Side-chain changes in a nanobody against a Longimonas CIA30 family protein

The binder covers a patch of β-strands and neighbouring loops on its target, a CIA30 family protein from Longimonas, whose sequence here may be a single domain. All structures and outcomes below are model predictions, and none comes from an experiment.

Target: MIMPLLSDASTLGPWTCVNDGVMGGQSTSRVMRRPDDGVLQFAGAVSLANNGGFASTKARCSVDLSGQTGIMLRLQGPPCRYRLTLRTEPGGRISYRVPFWATPQPATHYLPFAQLRPMRRGQPRPDAPPFAAASICEIGFLIGDKQAGDFVLHVHRIQAYAAL

Starting nanobody: QVQLVETGGGLVQPGGSLRLSCAASGFTFSKAGMGWARQVPGKGLEWVSYIFRSGPMPYQDSVKGRFTISRDNAKSTVYLQMNSLKPEDTAVYYCATYYRDSETGGYKLSWGQGTQVTVSS

Computed backbone of the complex, before any changes:
């Protein structure tokens, strides 16, 4: 079963950016859905200044993906390492993250929930609760890993998938 | 109209060096990312390296430490310095750019015509 997540506002709320400015950093980003084709554009610049080094975007949701294996992404952009981020508690401090590499050709990425690792402020938290697919309240993308400079990511599809 | 023209390919012995150049026109070069990909015989197209306007220069693991990407914005040119060449580096090397088209506002991926690099004794 394929469950589209990047299709309308009833599944995902508005996309917003959260960058390292909340901790004094100077990274910037913008996010928009293109009106013609609905492609999510996440773009900006990562700065390492002032102990910063990340940009992120996120959308609120309330989805139960129990019975699914993971998230499928179809996307493209200059080669950069990004992380898919999921949260399961509104206002909670733990995000569950899995990395992927973008490529300039459109490519499909299958990101199993089993590969998610709990993080807080970029630090591993192996003591965090196991990821619970029944209570996903936020989905997002993050770029960091000391990758200073411009970036652009175009996300064509976000879907839940079940492996056979 | 975007044009990318690669030069500098040729035949070289293992352990040798080559420098590829890619002259670009038809877009604002200084604001675009530039990269190199290669078509190895019997394999698909693979990215070798990419240089952002002001960002990281990721390299494929198999060329890391041997290849260096650079750019000269005044000449609208991107380079790939290839050292310690091996027979497995034999490929057609393509220059590419993922750039914003000012007419449509959308991003496009454009390619050069390629230059052959052959590493053989």
């Amino acid at each position: 079963m394929i469950m589209p997540l990047l299709s309308d506002a009833s599944t995902l709320g508005p996309w917003t950016c959260v960058n390292d400015g909340v901790m004094g950093g100077q990274s910037t980003s913008r996010v928009m859905r293109r009106p013609d084709d609905g492609v999510l554009q996440f773009a900006g610049a990562v700065s390492l200044a002032n102990n910063g080094g990340f940009a992120s975007t996120k959308a609120r949701c309330s989805v139960d993906l129990s019975g699914q294996t993971g998230i499928m992404l179809r996307l493209q952009g200059p080669p950069c390492r990004y992380r898919l981020t999921l949260r399961t508690e509104p206002g909670g401090r733990i995000s569950y993250r899995v990395p992927f590499w973008a490529t300039p050709q459109p490519a499909t990425h299958y990101l199993p929930f089993a590969q998610l690792r709990p993080m807080r402020r970029g630090q591993p938290r192996p003591d965090a609760p196991p990821f619970a697919a029944a209570s996903i309240c936020e989905i997002g993308f993050l770029i960091g890993d000391k990758q200073a400079g411009d970036f652009v990511l175009h996300v064509h599809r976000i879907q839940a998938y079940a492996a056979l | 109209q975007v044009q990318l023209v690669e030069t500098g390919g040729g035949l070289v012995q293992p352990g040798g060096s080559l420098r590829l150049s890619c002259a670009a026109s038809g877009f604002t070069f200084s604001k675009a990312g530039m990269g190199w990909a290669r078509q190895v015989p019997g394999k698909g197209l693979e990215w070798v390296s990419y240089i952002f306007r002001s960002g990281p220069m990721p390299y494929q693991d198999s060329v890391k430490g041997r290849f260096t990407i650079s750019r000269d914005n005044a000449k609208s040119t991107v380079y790939l310095q290839m050292n310690s060449l091996k027979p497995e580096d034999t490929a057609v090397y393509y220059c590419a750019t993922y750039y914003r088209d000012s007419e449509t506002g959308g991003y496009k991926l454009s390619w050069g015509q390629g230059t052959q690099v052959t590493v053989s004794s």

Numbering is sequential along each chain, not by an antibody scheme. At the start, the binder's CDR2 meets the target's P78–C80 loop and D150, CDR3 reaches target V152 and H154, and framework W47 lies against target P104 and Q105. Each candidate is compared with the template, the best design up to that point.

(1) Y50D with F52N, both in CDR2, scores below the template. Both original rings rest on target P78, with Y50 also reaching P79 and F52 reaching C80 and D150. Small polar groups probably cover the nonpolar prolines poorly, although the candidate has no reliable pose to show this.

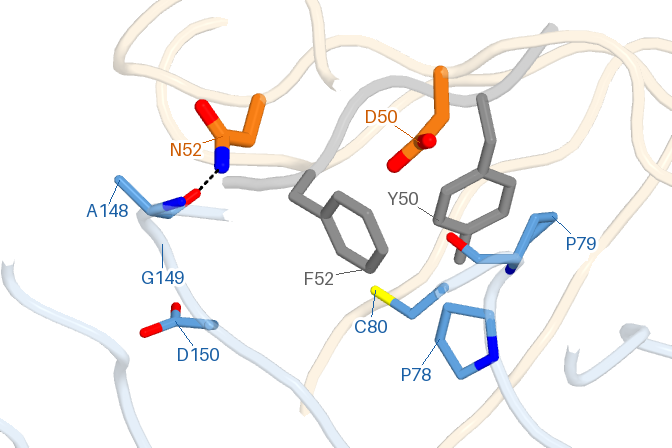
Y50D and F52N near target P78, P79, C80 and D150, with old side chains gray, new ones orange and target residues blue. The close-ups each come from a single predicted structure, whose polar contacts are dashed; the discussion ignores those that don't recur across predictions.

(2) G106W with K108R, both in CDR3, is predicted to boost binding greatly. Position 106 previously held no stable contact, but the tryptophan spreads over target M32, R33, R34, V39 and Q41, and the binder's backbone at 105 and 107 gains hydrogen bonds to Q41. Neither lysine nor arginine at 108 engages the target steadily. The added ring surface is a plausible explanation, though the changes are not tested apart. Both enter the template.

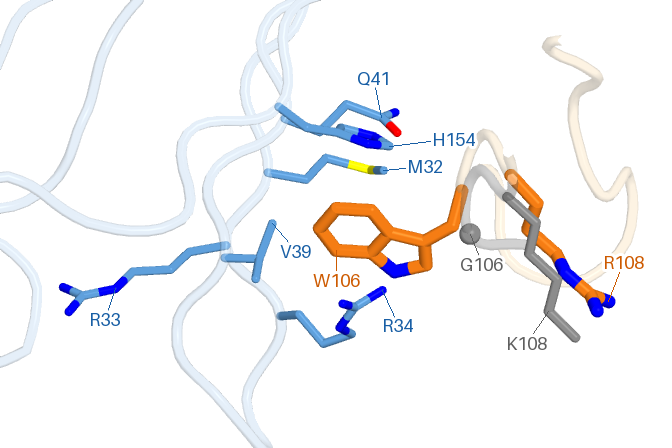
G106W and K108R near target M32, R33, R34, V39 and Q41, with the old binder overlaid on the new pose.

(3) R53N with W106G is expected to hurt badly. The pair removes CDR2's salt bridge to target D150 and the ring covering target M32–R34. No dependable pose remains, and either loss could be responsible.

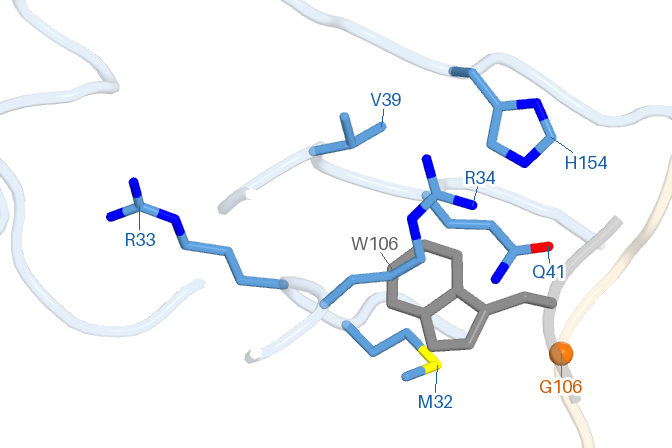
W106G beside target M32, R33, R34, V39 and Q41.

(4) S54L with Y98L scores far below the template. In CDR3, Y98 lies on target G77, P78, V152 and H154 and hydrogen-bonds to H154. Leucine keeps only P78 and V152, suggesting that hydrophobicity alone is insufficient here. CDR2 position 54 merely grazes the target with either residue.

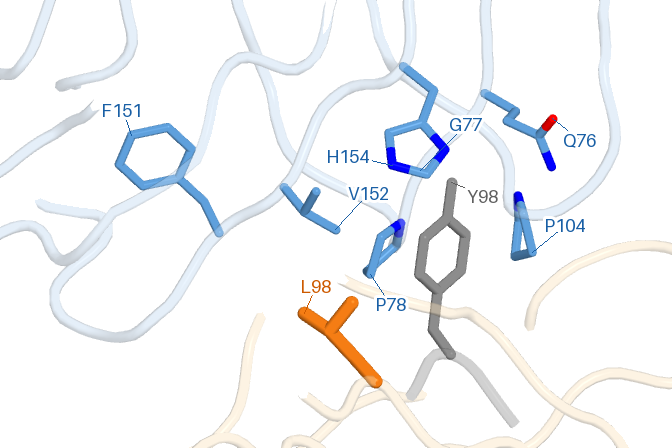
Y98L among target G77, P78, V152 and H154.

(5) R53S with W106P is expected to give a much weaker binder. Serine hardly reaches target D150, and proline retains only M32 and R34 of the tryptophan's partners. New hydrogen bonds from binder Y98 to the target backbone apparently cannot make up for the lost charge pair and surface.

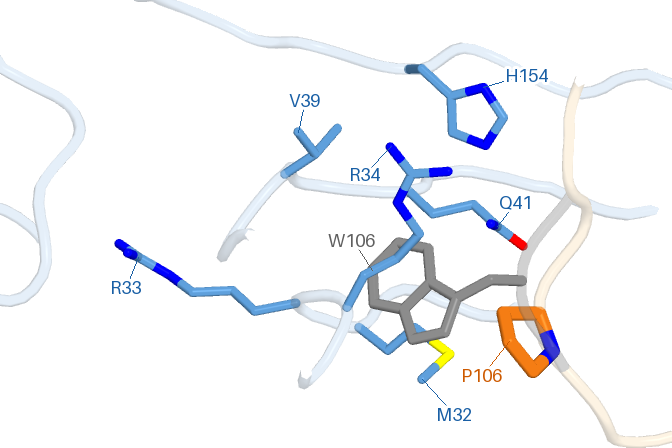
W106P near target M32, R33, R34, V39 and Q41.

(6) S54G with W106T is predicted to diminish binding sharply. Threonine contacts only target R34, and binder G105 loses its backbone hydrogen bond to target Q41. Since S54 had little contact to give up, the smaller side chain at 106 is the likelier cause.

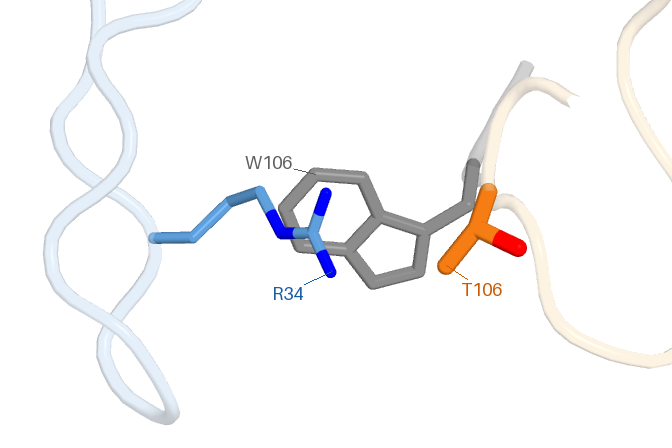
W106T beside target R34, with the old binder overlaid on the new pose.

(7) The CDR2 pair R53H and G55W scores well below the template. Histidine lies against target G149 and D150 but, being shorter than arginine and mostly neutral, forms no salt bridge. The new tryptophan only brushes target A148, so its bulk seems to add little where glycine had no stable contact.

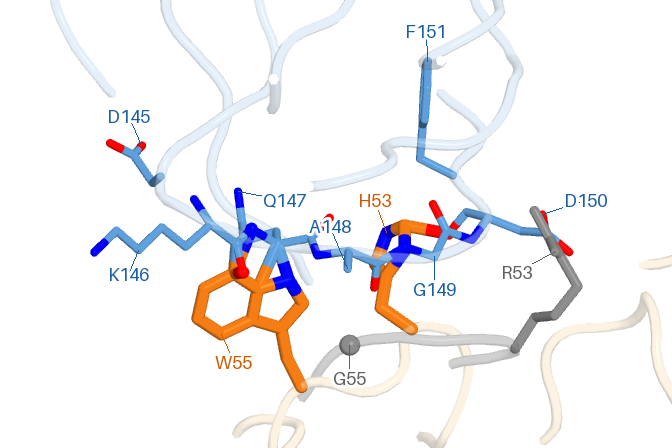
R53H and G55W along target D145–F151, with the old binder overlaid on the new pose.

(8) Y50M with W106I is expected to hurt considerably. Both positions stay hydrophobic but lose their rings, which covered target P78–P79 and M32–R34 respectively. Flat aromatic faces may fit these surfaces better, but the pose is too uncertain to tell.

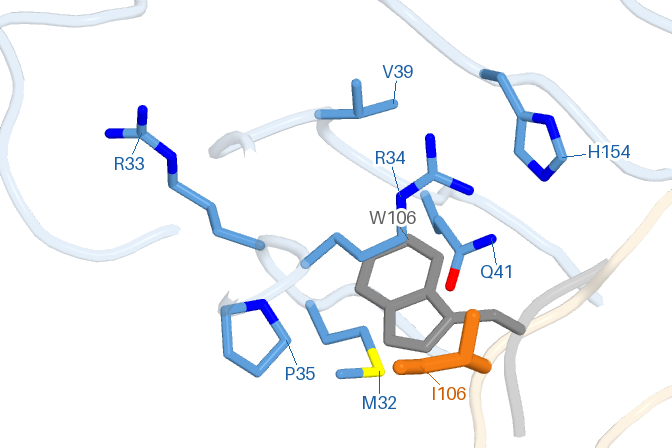
W106I near target M32–P35, V39 and Q41.

(9) For Y98Q with Y107H, both in CDR3, the prediction is much weaker binding. Glutamine, like leucine, keeps target P78 and V152 but loses G77 and H154. Histidine preserves the contacts of Y107 with target Q41 and V152, reaches A43, and adds hydrogen bonds to R30 and H154. The loss therefore seems to lie mainly at 98, though neither change is isolated.

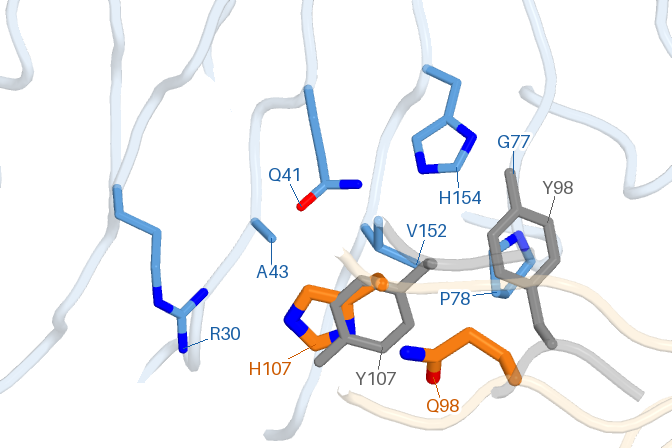
Y98Q and Y107H among target R30, Q41, A43, P78, V152 and H154.

(10) Y50I with P56E, both in CDR2, scores far below the template. Isoleucine replaces the ring on target P78 and P79, while glutamate replaces a proline that just skims target A148 and may stiffen the loop. The pose is unreliable, so contacts cannot separate these effects.

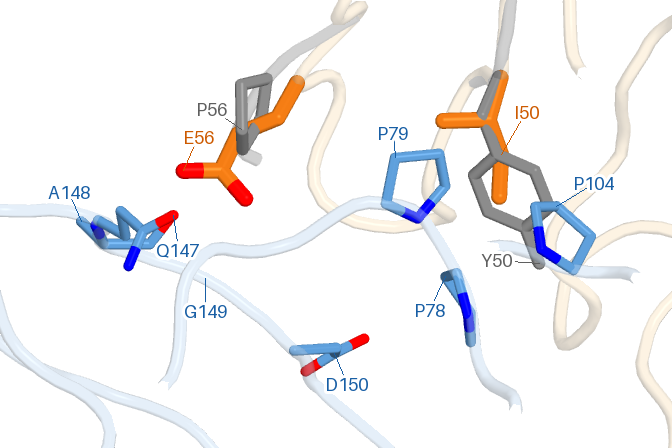
Y50I and P56E near target P78, P79 and Q147–D150, with the candidate overlaid on the earlier pose.

(11) S54L with W106G is predicted to diminish binding greatly. The binder shifts and leucine settles against target D150, but glycine leaves only a faint contact with target R34. The loss occurs with binder R53 retained, again suggesting that position 106 needs a large side chain.

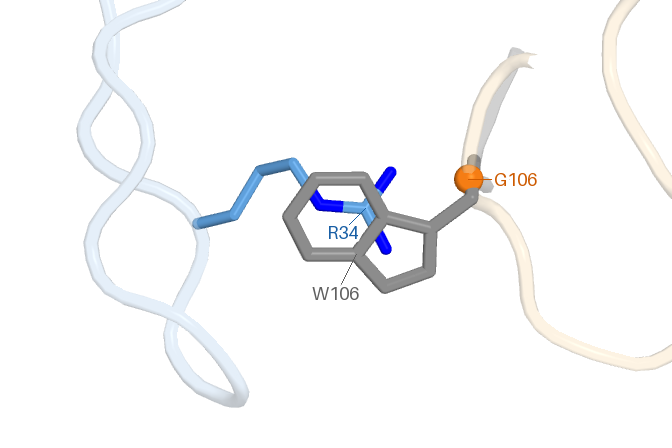
W106G beside target R34, with the old binder overlaid on the new pose.

(12) F52V with Y98H is expected to be a far weaker binder. The original rings both touch target P78, one from CDR2 and one from CDR3. Smaller replacements may leave that proline poorly covered, although no credible pose is available.

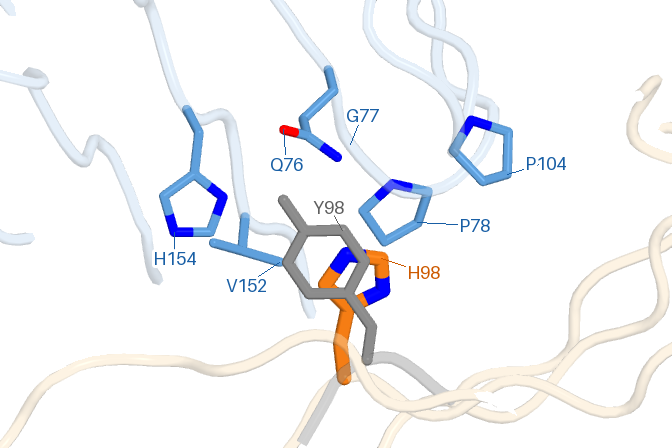
Y98H near target G77, P78, V152 and H154.

(13) G55Q with Y98N scores far below the template. G55 has no stable target contact, whereas Y98 spans from target P78 to H154, a distance probably too great for asparagine. The pose is unresolved, and losing glycine could also strain CDR2.

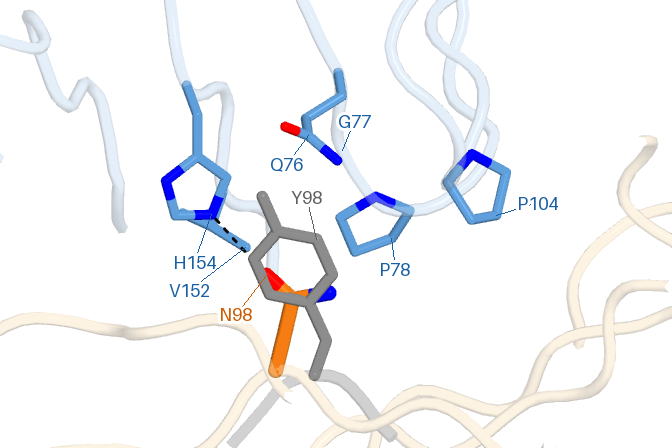
Y98N near target G77, P78, V152 and H154.

(14) Y107I with L109E, both in CDR3, is expected to help. L109 only skimmed target Q76, P104 and Q105, but glutamate forms a salt bridge with R34, hydrogen-bonds to H154 and rests against Q76. Isoleucine keeps the tyrosine's contacts with target Q41 and V152, adding H154 and a backbone hydrogen bond to R34. Binder Y98 also gains hydrogen bonds. Charge complementarity and a closer fit may both contribute, and both changes join the template.

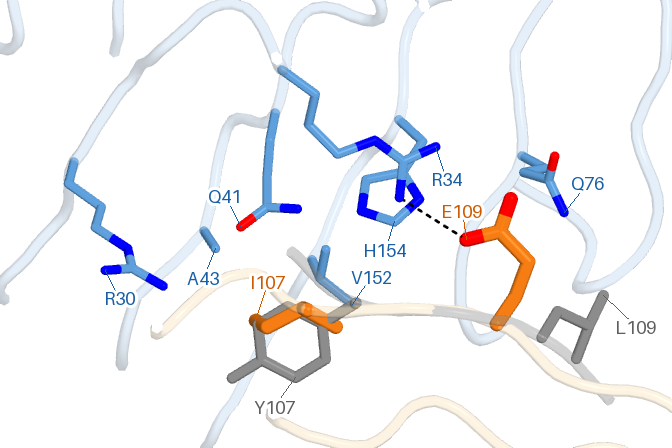
Y107I and L109E among target R34, Q41, Q76, V152 and H154.

(15) F52S with I107K scores far below this new template. Serine gives up the ring's contacts with target P78, P79 and C80. Lysine preserves the backbone hydrogen bonds at 107 but no longer lies against target H154. The lost nonpolar contact probably outweighs a new salt bridge from binder R108 to target D37.

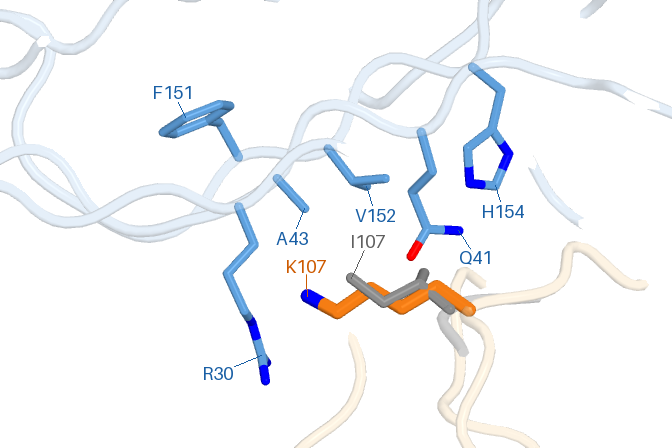
I107K near target Q41, V152 and H154.

(16) R53F with R108M is predicted to diminish binding markedly. Phenylalanine touches target D150 but cannot pair with its charge. In this template R108 lies along target R34, despite their like charges, and forms a salt bridge with D36; methionine only brushes R34. Binder E109 also loses its bonds to target R34 and H154. Three salt bridges thus disappear, which plausibly explains the drop.

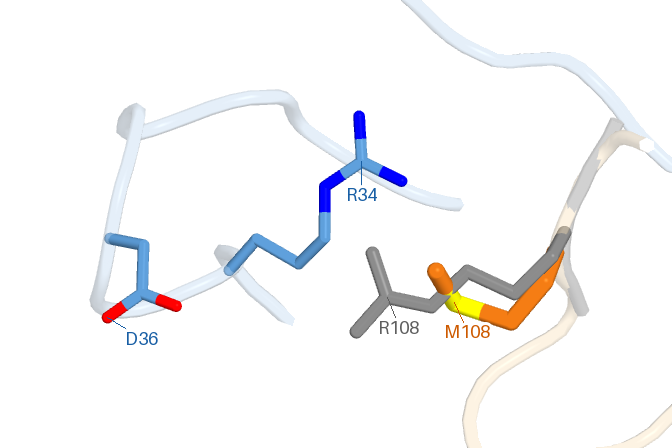
R108M beside target R34 and D36.

(17) Y50L with I107V is expected to hurt substantially. Leucine keeps target P78 but loses P79, and valine loses target H154 and the backbone hydrogen bond to R34. Even these modest reductions in size appear to loosen the fit, though their shares are unknown.

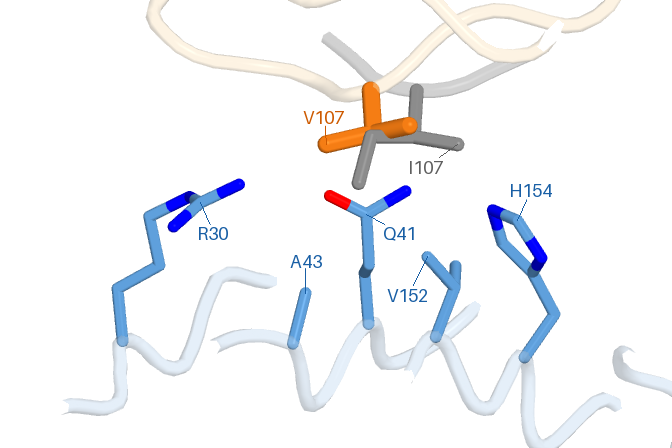
I107V near target Q41, V152 and H154.

Candidate 14 is the best design overall. It carries G106W, Y107I, K108R and L109E, scores far above the starting nanobody and has a confidently predicted interface.

Final nanobody: QVQLVETGGGLVQPGGSLRLSCAASGFTFSKAGMGWARQVPGKGLEWVSYIFRSGPMPYQDSVKGRFTISRDNAKSTVYLQMNSLKPEDTAVYYCATYYRDSETGWIRESWGQGTQVTVSS

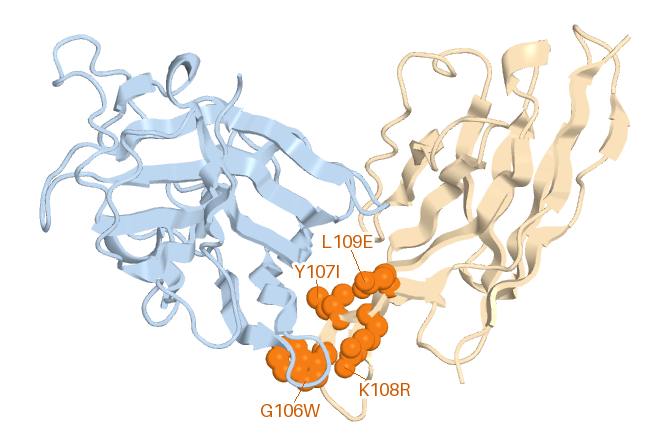
The final complex, with the target pale blue, the binder pale orange and side chains that differ from the start as orange spheres.

Because changes always come in pairs, single-position preferences remain inferences. The predictions favor aromatic rings at binder 50 and 52 over the target's proline loop, and a tyrosine at 98 that spans target P78 to H154 while hydrogen-bonding. Along the target's M32–R34 strand they favor tryptophan at binder 106, with isoleucine at 107 against target Q41, V152 and H154. Three charge pairs complete the pattern: binder R53 with target D150, R108 with D36, and E109 with R34. Framework L45, W47 and W111, never varied, cover the target's T103–Q105 loop.

The predictions disfavor shrinking the side chains at binder 50, 52, 98 or 106, and replacing the arginines at 53 or 108 with uncharged residues. Added bulk at 54 or 55 finds little target surface and rescues no candidate.